Engineer: The target is a hemerythrin domain-containing protein from Actinomycetes.

Target sequence: MEADPGWAAYQAKTARVIPVVVLHQVEGGPPNATSWGAALKLVHDAFRRELALIRDEVARSGPGLGAQLRVNCLTVCQGLHHHHTNEDAGMFAALDTRRPDLASTLERLRREHRQIAALVARLQQVISATDADPVTVRREVERLTAEVEDHLTYEEEQLIPVLDAPTG

Starting minibinder: SDDDDGYIFEVEIYIGGVLKFRFIAFYSEKSKKLILSLISKELGTEDDPELYREMYRKLKKAFKRAKELWGTGVPVVAEL

The two are predicted to dock like this:
Amino acid sequence: MEADPGWAAYQAKTARVIPVVVLHQVEGGPPNATSWGAALKLVHDAFRRELALIRDEVARSGPGLGAQLRVNCLTVCQGLHHHHTNEDAGMFAALDTRRPDLASTLERLRREHRQIAALVARLQQVISATDADPVTVRREVERLTAEVEDHLTYEEEQLIPVLDAPTG
Amino acid sequence: SDDDDGYIFEVEIYIGGVLKFRFIAFYSEKSKKLILSLISKELGTEDDPELYREMYRKLKKAFKRAKELWGTGVPVVAEL
């Protein structure tokens, strides 16, 4: 008796679909940046772009939230947390010692990081709910976007001249 | 730390030849783990720790290669 063709087709249908990941460089980041200020701006512009895409996607969403929107929200939230944690422990810590004249600026920036962390936690909670409400998600995305934009602008204005100043 | 704040990748994930996910990721262990958690349901790895570990190893290798190619503009393509 020949092998059952239906069994062979069943096995082929149960074969694992192999996902393919493609990693593209975001152009102009380290080590390609000509200055630390330029590198900071490129990282910040990636966040601005991602938040704008999320906001646009939420505006187009129907009654349910798509997987792409959830992915974008969760990844940007993780990215902001990572970025600000590294700034607090790295660049800001170095500036605390070398530029005591920036103490109030750095304290404001750290305070803004804590405010953004709270918005990130809220958005993560809202987007992760089984019955996530698109209106609530839109509101939280708008809040996070506004706070991040104000924060990034202030940081760039205050720190890029310092980071790019000739040394020595 | 094992990551660098300045290394940002635009990530695309294709399933069955169709672009399913596009997002920004930093070069970090957390990014790699988040990516795997986000596709685990589609691929049935939620209850398969061996498959998860193998996919994590492949993704980690892909990120390392992408960092090594930084500045060249050459994308890294990897099967998970």

Analyst: All structures and outcomes here are computed predictions, with nothing measured.

Engineer: True or false: mutating the binder's phenylalanine 9 to asparagine weakens predicted binding.

Analyst: True, it is predicted to bind more weakly. Phe9, on the binder's first strand, rests against target Gln25, whereas the variant has no reliable placement. A small polar amide probably cannot replace the ring's broad surface. The starting design remains the template, the best so far and the base for further mutations.

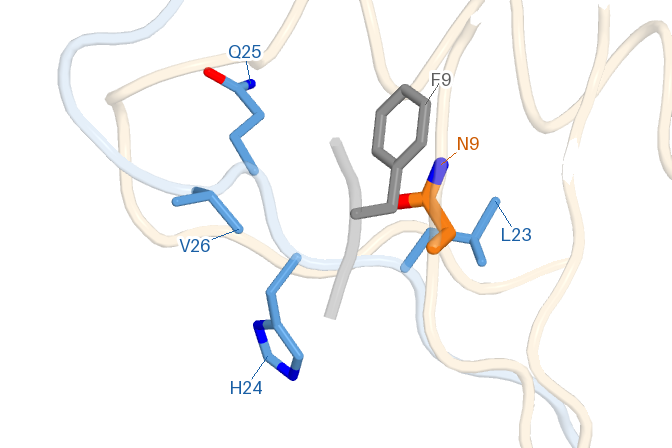
Phenylalanine 9 to asparagine, overlaid on the template's pose near target Leu23 to Val26, with the old side chain gray, the new one orange and target residues blue. Dashes in these pictures mark polar contacts in a single prediction; only those that persist from model to model count as bonds in the text.

Engineer: Does proline 75 to asparagine improve predicted binding?

Analyst: No, it falls sharply. Pro75 lies against target His24, in the loop just before the binder's third strand pairs with the target. With asparagine, the docking becomes uncertain. Proline's rigidity may hold that strand in position.

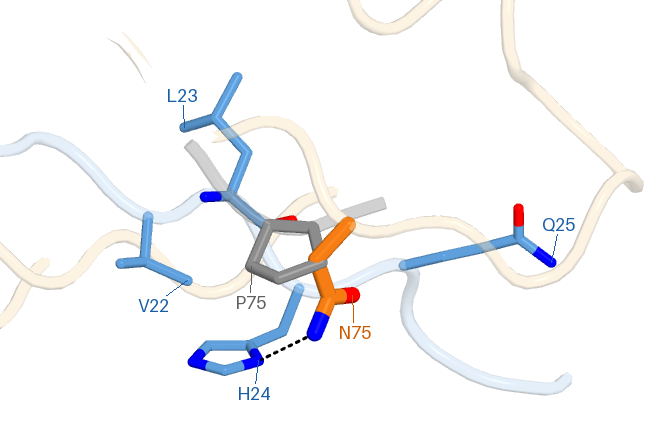
Proline 75 to asparagine, with target Val22 to Gln25.

Engineer: With aspartate 5 to leucine, is modelled binding tighter or looser than the template's?

Analyst: Looser. Asp5, in the binder's opening loop, only grazes target Asn86, and the variant cannot be placed with confidence. Leucine may suit these polar surroundings poorly, though so faint a contact explains little.

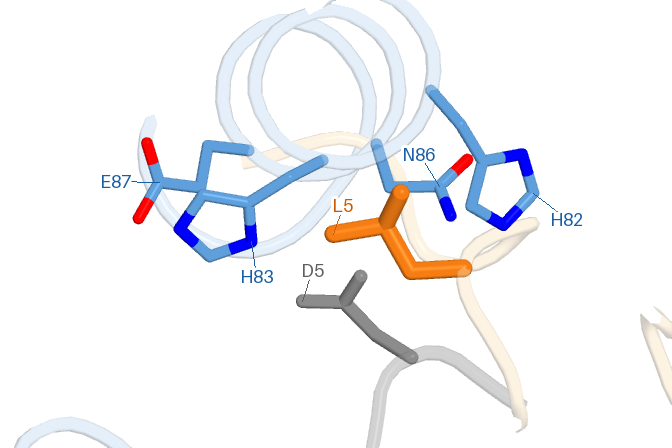
Aspartate 5 to leucine, overlaid on the template's pose near target His82, His83, Asn86 and Glu87.

Engineer: True or false: leucine 69 to tyrosine gives a weaker predicted binder.

Analyst: True. Leu69, on the binder's second helix, hydrogen-bonds to target Gln25 through its backbone. Tyrosine could do likewise, yet no dependable complex emerges. The contact doesn't explain this; the larger ring might disturb the helix's packing.

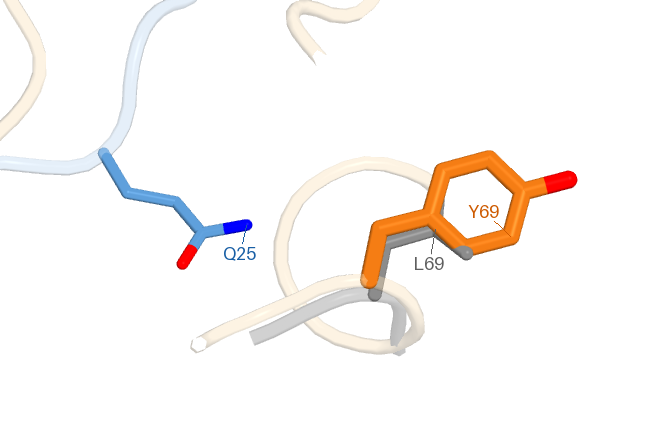
Leucine 69 to tyrosine, overlaid on the template's pose beside target Gln25.

Engineer: Is tryptophan 70 to leucine expected to bind better?

Analyst: No, much worse. From a binder loop, Trp70 spreads across target Gln25, Gly29, Pro30 and Pro31 and hydrogen-bonds to the backbone of Pro30. Leucine has neither a flat ring to lay against prolines nor a side-chain donor, which plausibly explains why its binding mode is unresolved.

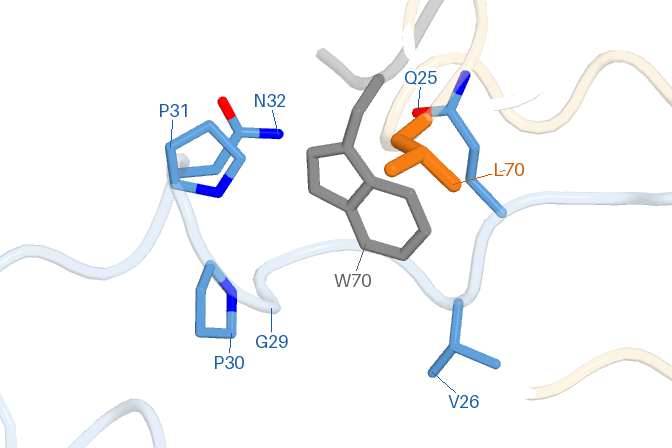
Tryptophan 70 to leucine, overlaid on the template's pose near target Gln25, Val26 and Gly29 to Asn32.

Engineer: Does isoleucine 15 to valine make modelled binding stronger or weaker?

Analyst: Much weaker. Ile15 ends the binder's first strand and only brushes target Val17 and Pro19, yet the valine variant has no trustworthy pose. Those contacts hardly account for it. The lost carbon may matter to the binder's own packing.

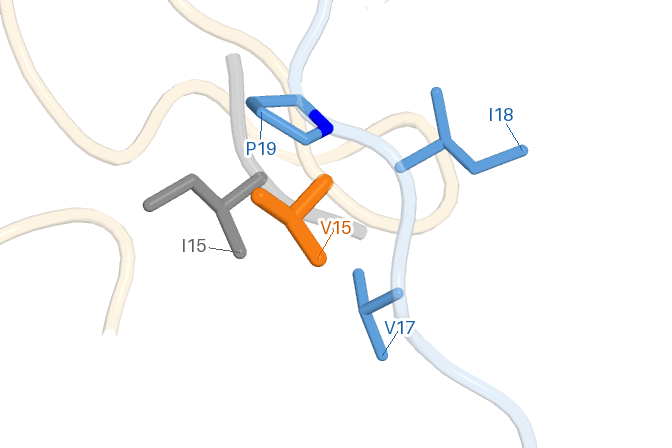
Isoleucine 15 to valine, overlaid on the template's pose near target Val17, Ile18 and Pro19.

Engineer: True or false: tyrosine 27 to asparagine lowers predicted affinity.

Analyst: False, predicted affinity rises, and this variant becomes the template. Neither residue at this loop position makes lasting contact with the target. Elsewhere, binder Ile24 gains a backbone hydrogen bond to target Glu50 and binder Leu43 meets target Val17, while binder Leu80 loses its packing against target Pro19. The benefit seems indirect, perhaps because asparagine suits the loop's turn.

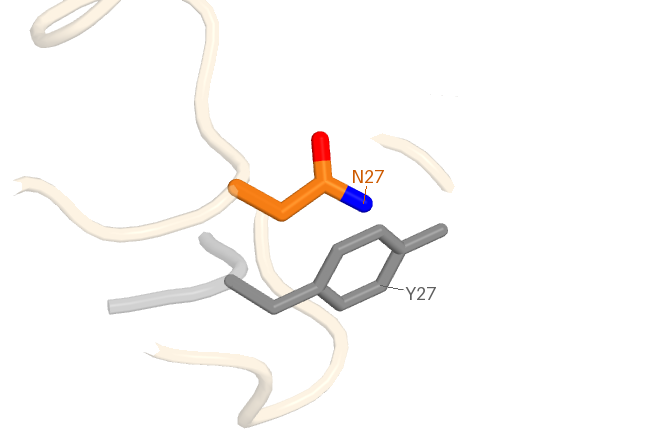
Tyrosine 27 to asparagine, with no target residue close enough to draw.

Engineer: Does aspartate 5 to glutamate improve predicted binding?

Analyst: No, it stays about the same. In this template, Asp5 has no persistent partner, while the longer glutamate reaches target His82, hydrogen-bonding and packing there. Fixing a flexible side chain may cost as much as the contact returns. The template keeps aspartate.

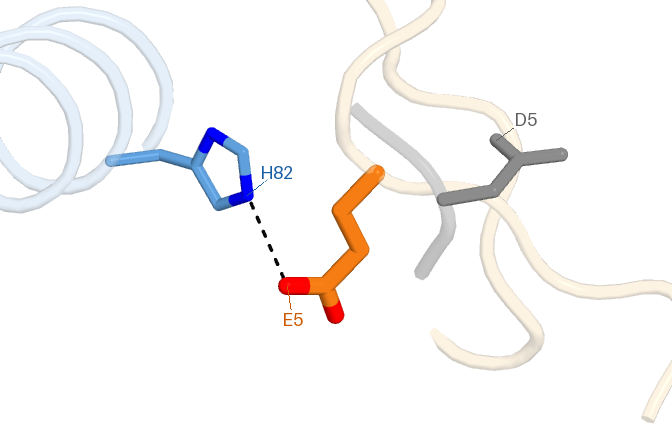
Aspartate 5 to glutamate, with target His82.

Engineer: Take phenylalanine 9 to methionine, isoleucine 24 to aspartate, glutamate 54 to aspartate and valine 76 to alanine together. Is modelled binding tighter or looser?

Analyst: Looser. On the binder's second strand, Ile24 packs against target Ala46, Phe47 and Glu50. Aspartate trades that packing for a salt bridge to target Arg49, but puts its negative charge near Glu50. Binder Met9 only skims target His24, where Phe9 packed. Binder Asp54 loses faint contacts with target Lys13 and Arg16, and Ala76 keeps its backbone pairing with target Leu23. Lost packing and repulsion are plausible causes, though no mutation is isolated.

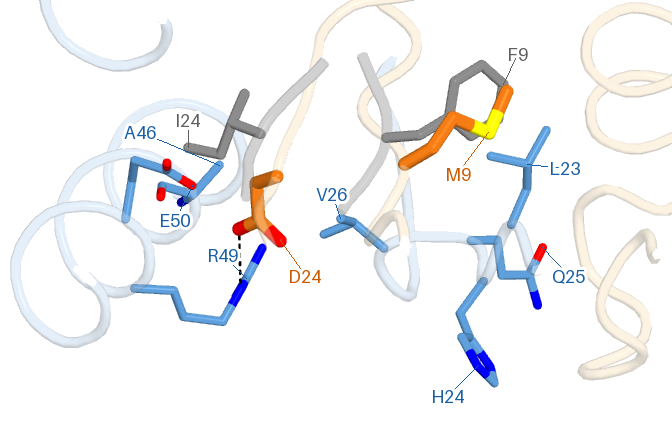
Isoleucine 24 to aspartate and phenylalanine 9 to methionine, with target Leu23 to Val26, Ala46, Arg49 and Glu50.

Engineer: True or false: combining isoleucine 13 to tyrosine, leucine 38 to lysine, phenylalanine 63 to tyrosine and valine 76 to isoleucine weakens predicted binding.

Analyst: True, by a wide margin, and no convincing pose remains. In the template, Leu38 on the first helix covers target Val71, and Phe63 on the second covers target Leu23. Binder Val76 pairs with Leu23's backbone, and Ile13 lightly touches target Val20 and Val21. Bringing a charge and hydroxyls to these oily surfaces could be costly, but the effects cannot be separated.

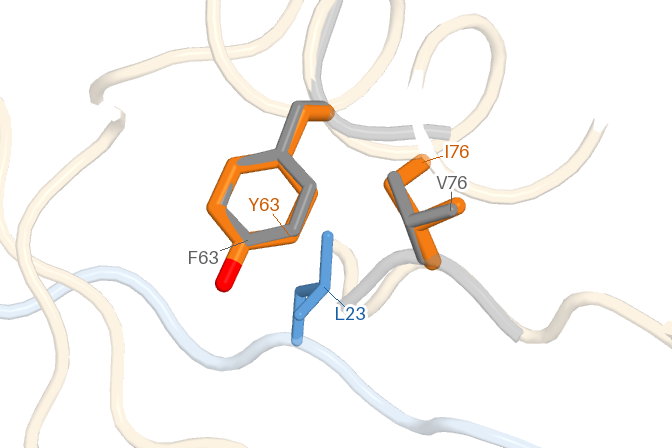
Valine 76 to isoleucine and phenylalanine 63 to tyrosine, overlaid on the template's pose beside target Leu23.

Engineer: Do glycine 6 to leucine, glycine 16 to aspartate, isoleucine 24 to leucine and serine 28 to threonine together improve predicted binding?

Analyst: Yes, greatly, and all four enter the template. Binder Leu24 keeps the packing against target Ala46, Phe47 and Glu50, although the backbone bond to Glu50 goes. In the binder's loops, Asp16 rests on target Val17, which glycine only grazed; Leu6 brushes target Pro30 and Asn86; and Thr28 just reaches target His82. Binder Asp5 now packs against His82 too. Replacing glycines may steady the loops, but the gain belongs to the set.

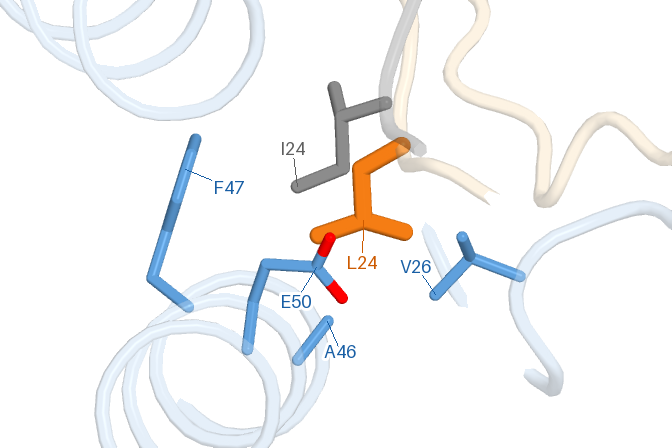
Isoleucine 24 to leucine, with target Val26, Ala46, Phe47 and Glu50.

Engineer: With aspartate 5 to glutamate, glutamate 12 to valine, leucine 24 to valine and leucine 80 to methionine, is modelled binding stronger or weaker?

Analyst: Far weaker. Binder Val12 keeps the strand pairing with target Val22 but loses glutamate's hydrogen bond and packing with target His24. The shorter Val24 bonds to target Glu50 through its backbone but no longer packs against Ala46 or Phe47. Binder Glu5 touches target His82 without the former backbone bond, while the terminal Met80 adds packing on target Pro19. The losses at positions 12 and 24 are reasonable suspects, though neither is tested alone.

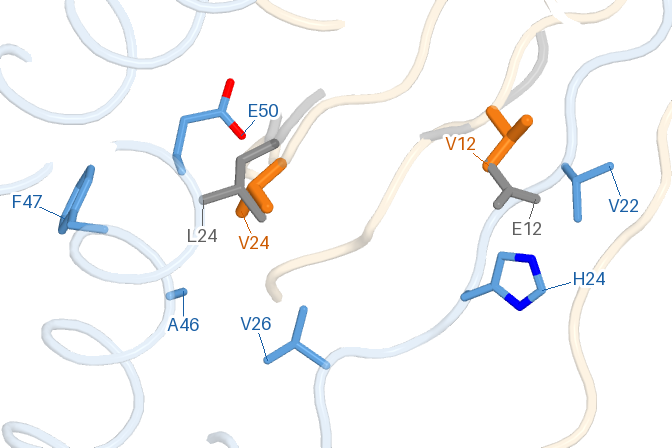
Leucine 24 to valine and glutamate 12 to valine, with target Val22, His24, Val26, Ala46, Phe47 and Glu50.

Engineer: True or false: glutamate 10 to glutamine, phenylalanine 21 to isoleucine, phenylalanine 63 to tryptophan and valine 76 to isoleucine jointly lower predicted affinity.

Analyst: True, steeply. Binder Phe21, on the second strand, spans target Ala67, Gln68 and Val71, while isoleucine reaches only Val71. Binder Gln10 and Ile76 retain their backbone pairing with target His24 and Leu23 respectively, and Trp63 still covers Leu23. Elsewhere, binder Asp5 shifts from target His82 to Asn86. Reduced coverage at position 21 may contribute, as may crowding around Leu23.

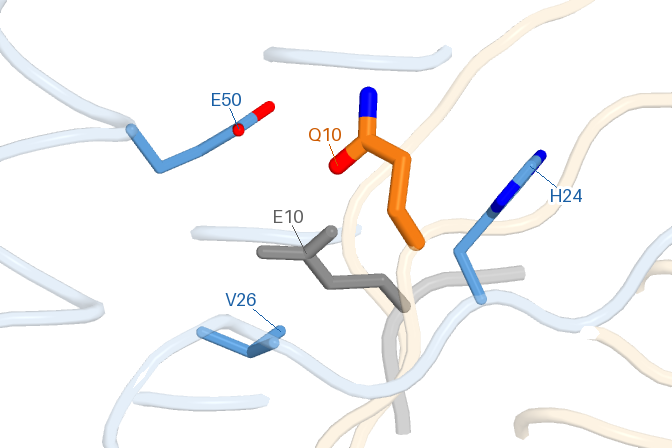
Glutamate 10 to glutamine, with target His24, Val26 and Glu50.

Engineer: Is predicted binding better with glutamate 10 to proline, isoleucine 13 to phenylalanine, leucine 38 to isoleucine and methionine 55 to glutamate?

Analyst: No, it is worse, despite new contacts. Binder Glu55 forms a salt bridge with target Arg16, Phe13 packs against target Pro19, and Ile38 stays on target Val71. Binder Pro10 keeps a backbone bond to target His24 and adds packing there and on Val26. However, proline has no backbone NH to donate, and nearby binder Ile8 loses its pairing with Val26. A frayed strand might outweigh the gains, although any of the mutations could contribute.

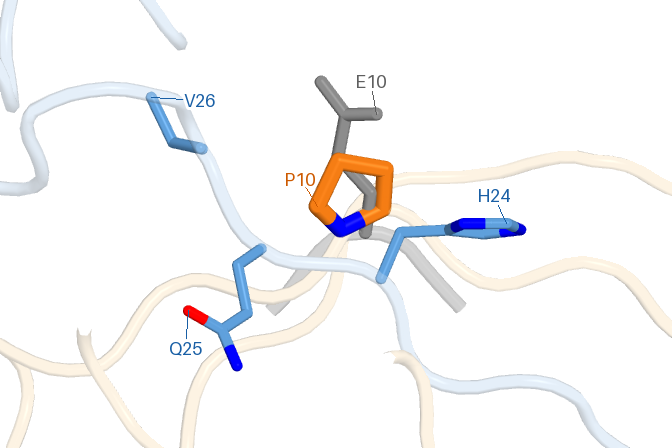
Glutamate 10 to proline, with target His24, Gln25 and Val26.

Engineer: Consider phenylalanine 23 to methionine, leucine 24 to methionine, phenylalanine 26 to tyrosine and lysine 30 to arginine. Is modelled binding tighter or looser?

Analyst: Much looser. Binder Phe26, on the second strand, nestles among target Phe47, Gly79, His82 and His83; tyrosine loses the histidine contacts. Binder Met24 retains target Glu50 but lets go of Ala46 and Phe47. Binder Met23 still meets target Val71 and Thr75, and Arg30 still meets target Gln78. These conservative-looking mutations appear to spoil the fit against the target's helices, with individual shares unknown.

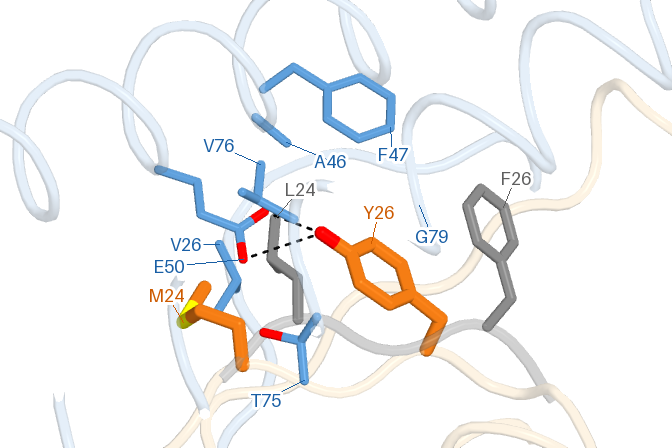
Phenylalanine 26 to tyrosine and leucine 24 to methionine, with target Val26, Ala46, Phe47, Glu50, Thr75, Val76 and Gly79.

Engineer: True or false: phenylalanine 26 to histidine makes a weaker predicted binder.

Analyst: True, far weaker. Histidine makes only glancing contact with target Phe47 and Gly79 and loses target His82 and His83. Binder Leu24 also slips off Phe47. This mutation stands alone, and together with the tyrosine variant it suggests that the site prefers a wholly nonpolar ring of phenylalanine's size.

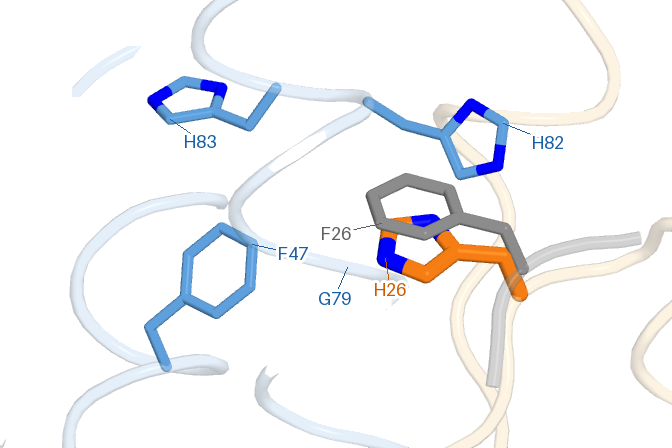
Phenylalanine 26 to histidine, with target Phe47, Gly79, His82 and His83.

Engineer: Do leucine 6 to tyrosine, glutamate 12 to aspartate, leucine 34 to isoleucine and leucine 59 to tyrosine together raise predicted affinity?

Analyst: No, it drops heavily. The shorter binder Asp12 still hydrogen-bonds to target His24 but no longer packs against it. Binder Tyr6 gains packing on target Pro30 and Val43, while Ile34 and Tyr59 keep their predecessors' contacts with target Leu74 and Val21 respectively. Elsewhere, binder Ile15 leaves target Pro19 and Phe21 leaves target Val71. Altered helix packing may shift the binder, but the contacts single out no cause.

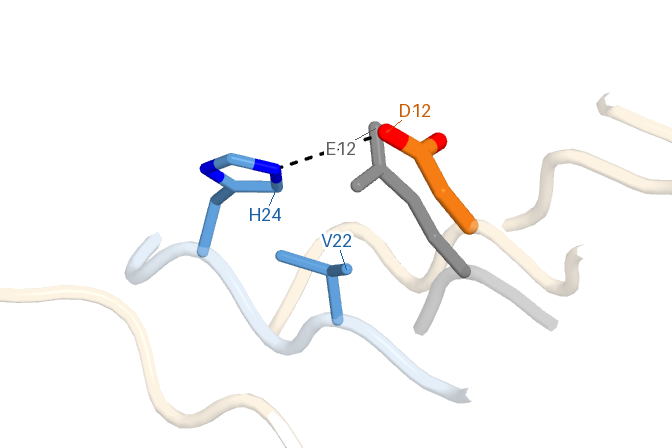
Glutamate 12 to aspartate, with target Val22 and His24.

Engineer: Which design is best overall?

Analyst: The template carrying tyrosine 27 to asparagine, glycine 6 to leucine, glycine 16 to aspartate, isoleucine 24 to leucine and serine 28 to threonine. Its modelled interface is confident, and it is predicted to bind far better than the start.

Final sequence: SDDDDLYIFEVEIYIDGVLKFRFLAFNTEKSKKLILSLISKELGTEDDPELYREMYRKLKKAFKRAKELWGTGVPVVAEL

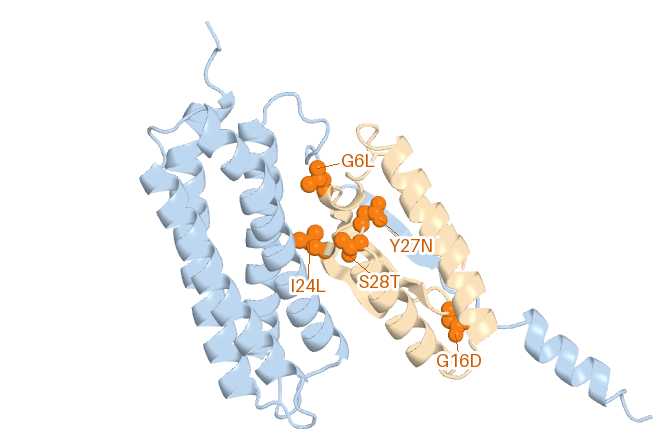
The final complex, with the target pale blue, the binder pale orange and side chains that differ from the start as orange spheres.

Engineer: What does this target want from a binder?

Analyst: The predictions favor backbone pairing along both sides of the target's Pro19 to Val26 stretch, using binder positions 8, 10, 12 and 14 on one side and 76, 78 and 80 on the other. Around that sheet they favor rings: binder Phe9 along target Leu23 to Gln25, Pro75 against target His24, Trp70 across the target's proline loop, and Phe26 between target Phe47 and His82. Single mutations support each of these, as they do keeping binder Ile15 and Leu69 and placing asparagine at 27.

Evidence from combined mutations is less certain. It favors leucine at binder position 24 to reach target Ala46 and Phe47, glutamate at 12 for target His24, and nonpolar Phe21, Leu38 and Phe63 over target Val71 and Leu23. The predictions argue against shrinking these side chains, making the nonpolar ones polar, or putting proline in the pairing strand. An extra salt bridge or hydrogen bond is no assurance of better predicted binding, especially when packing or backbone pairing is lost alongside it.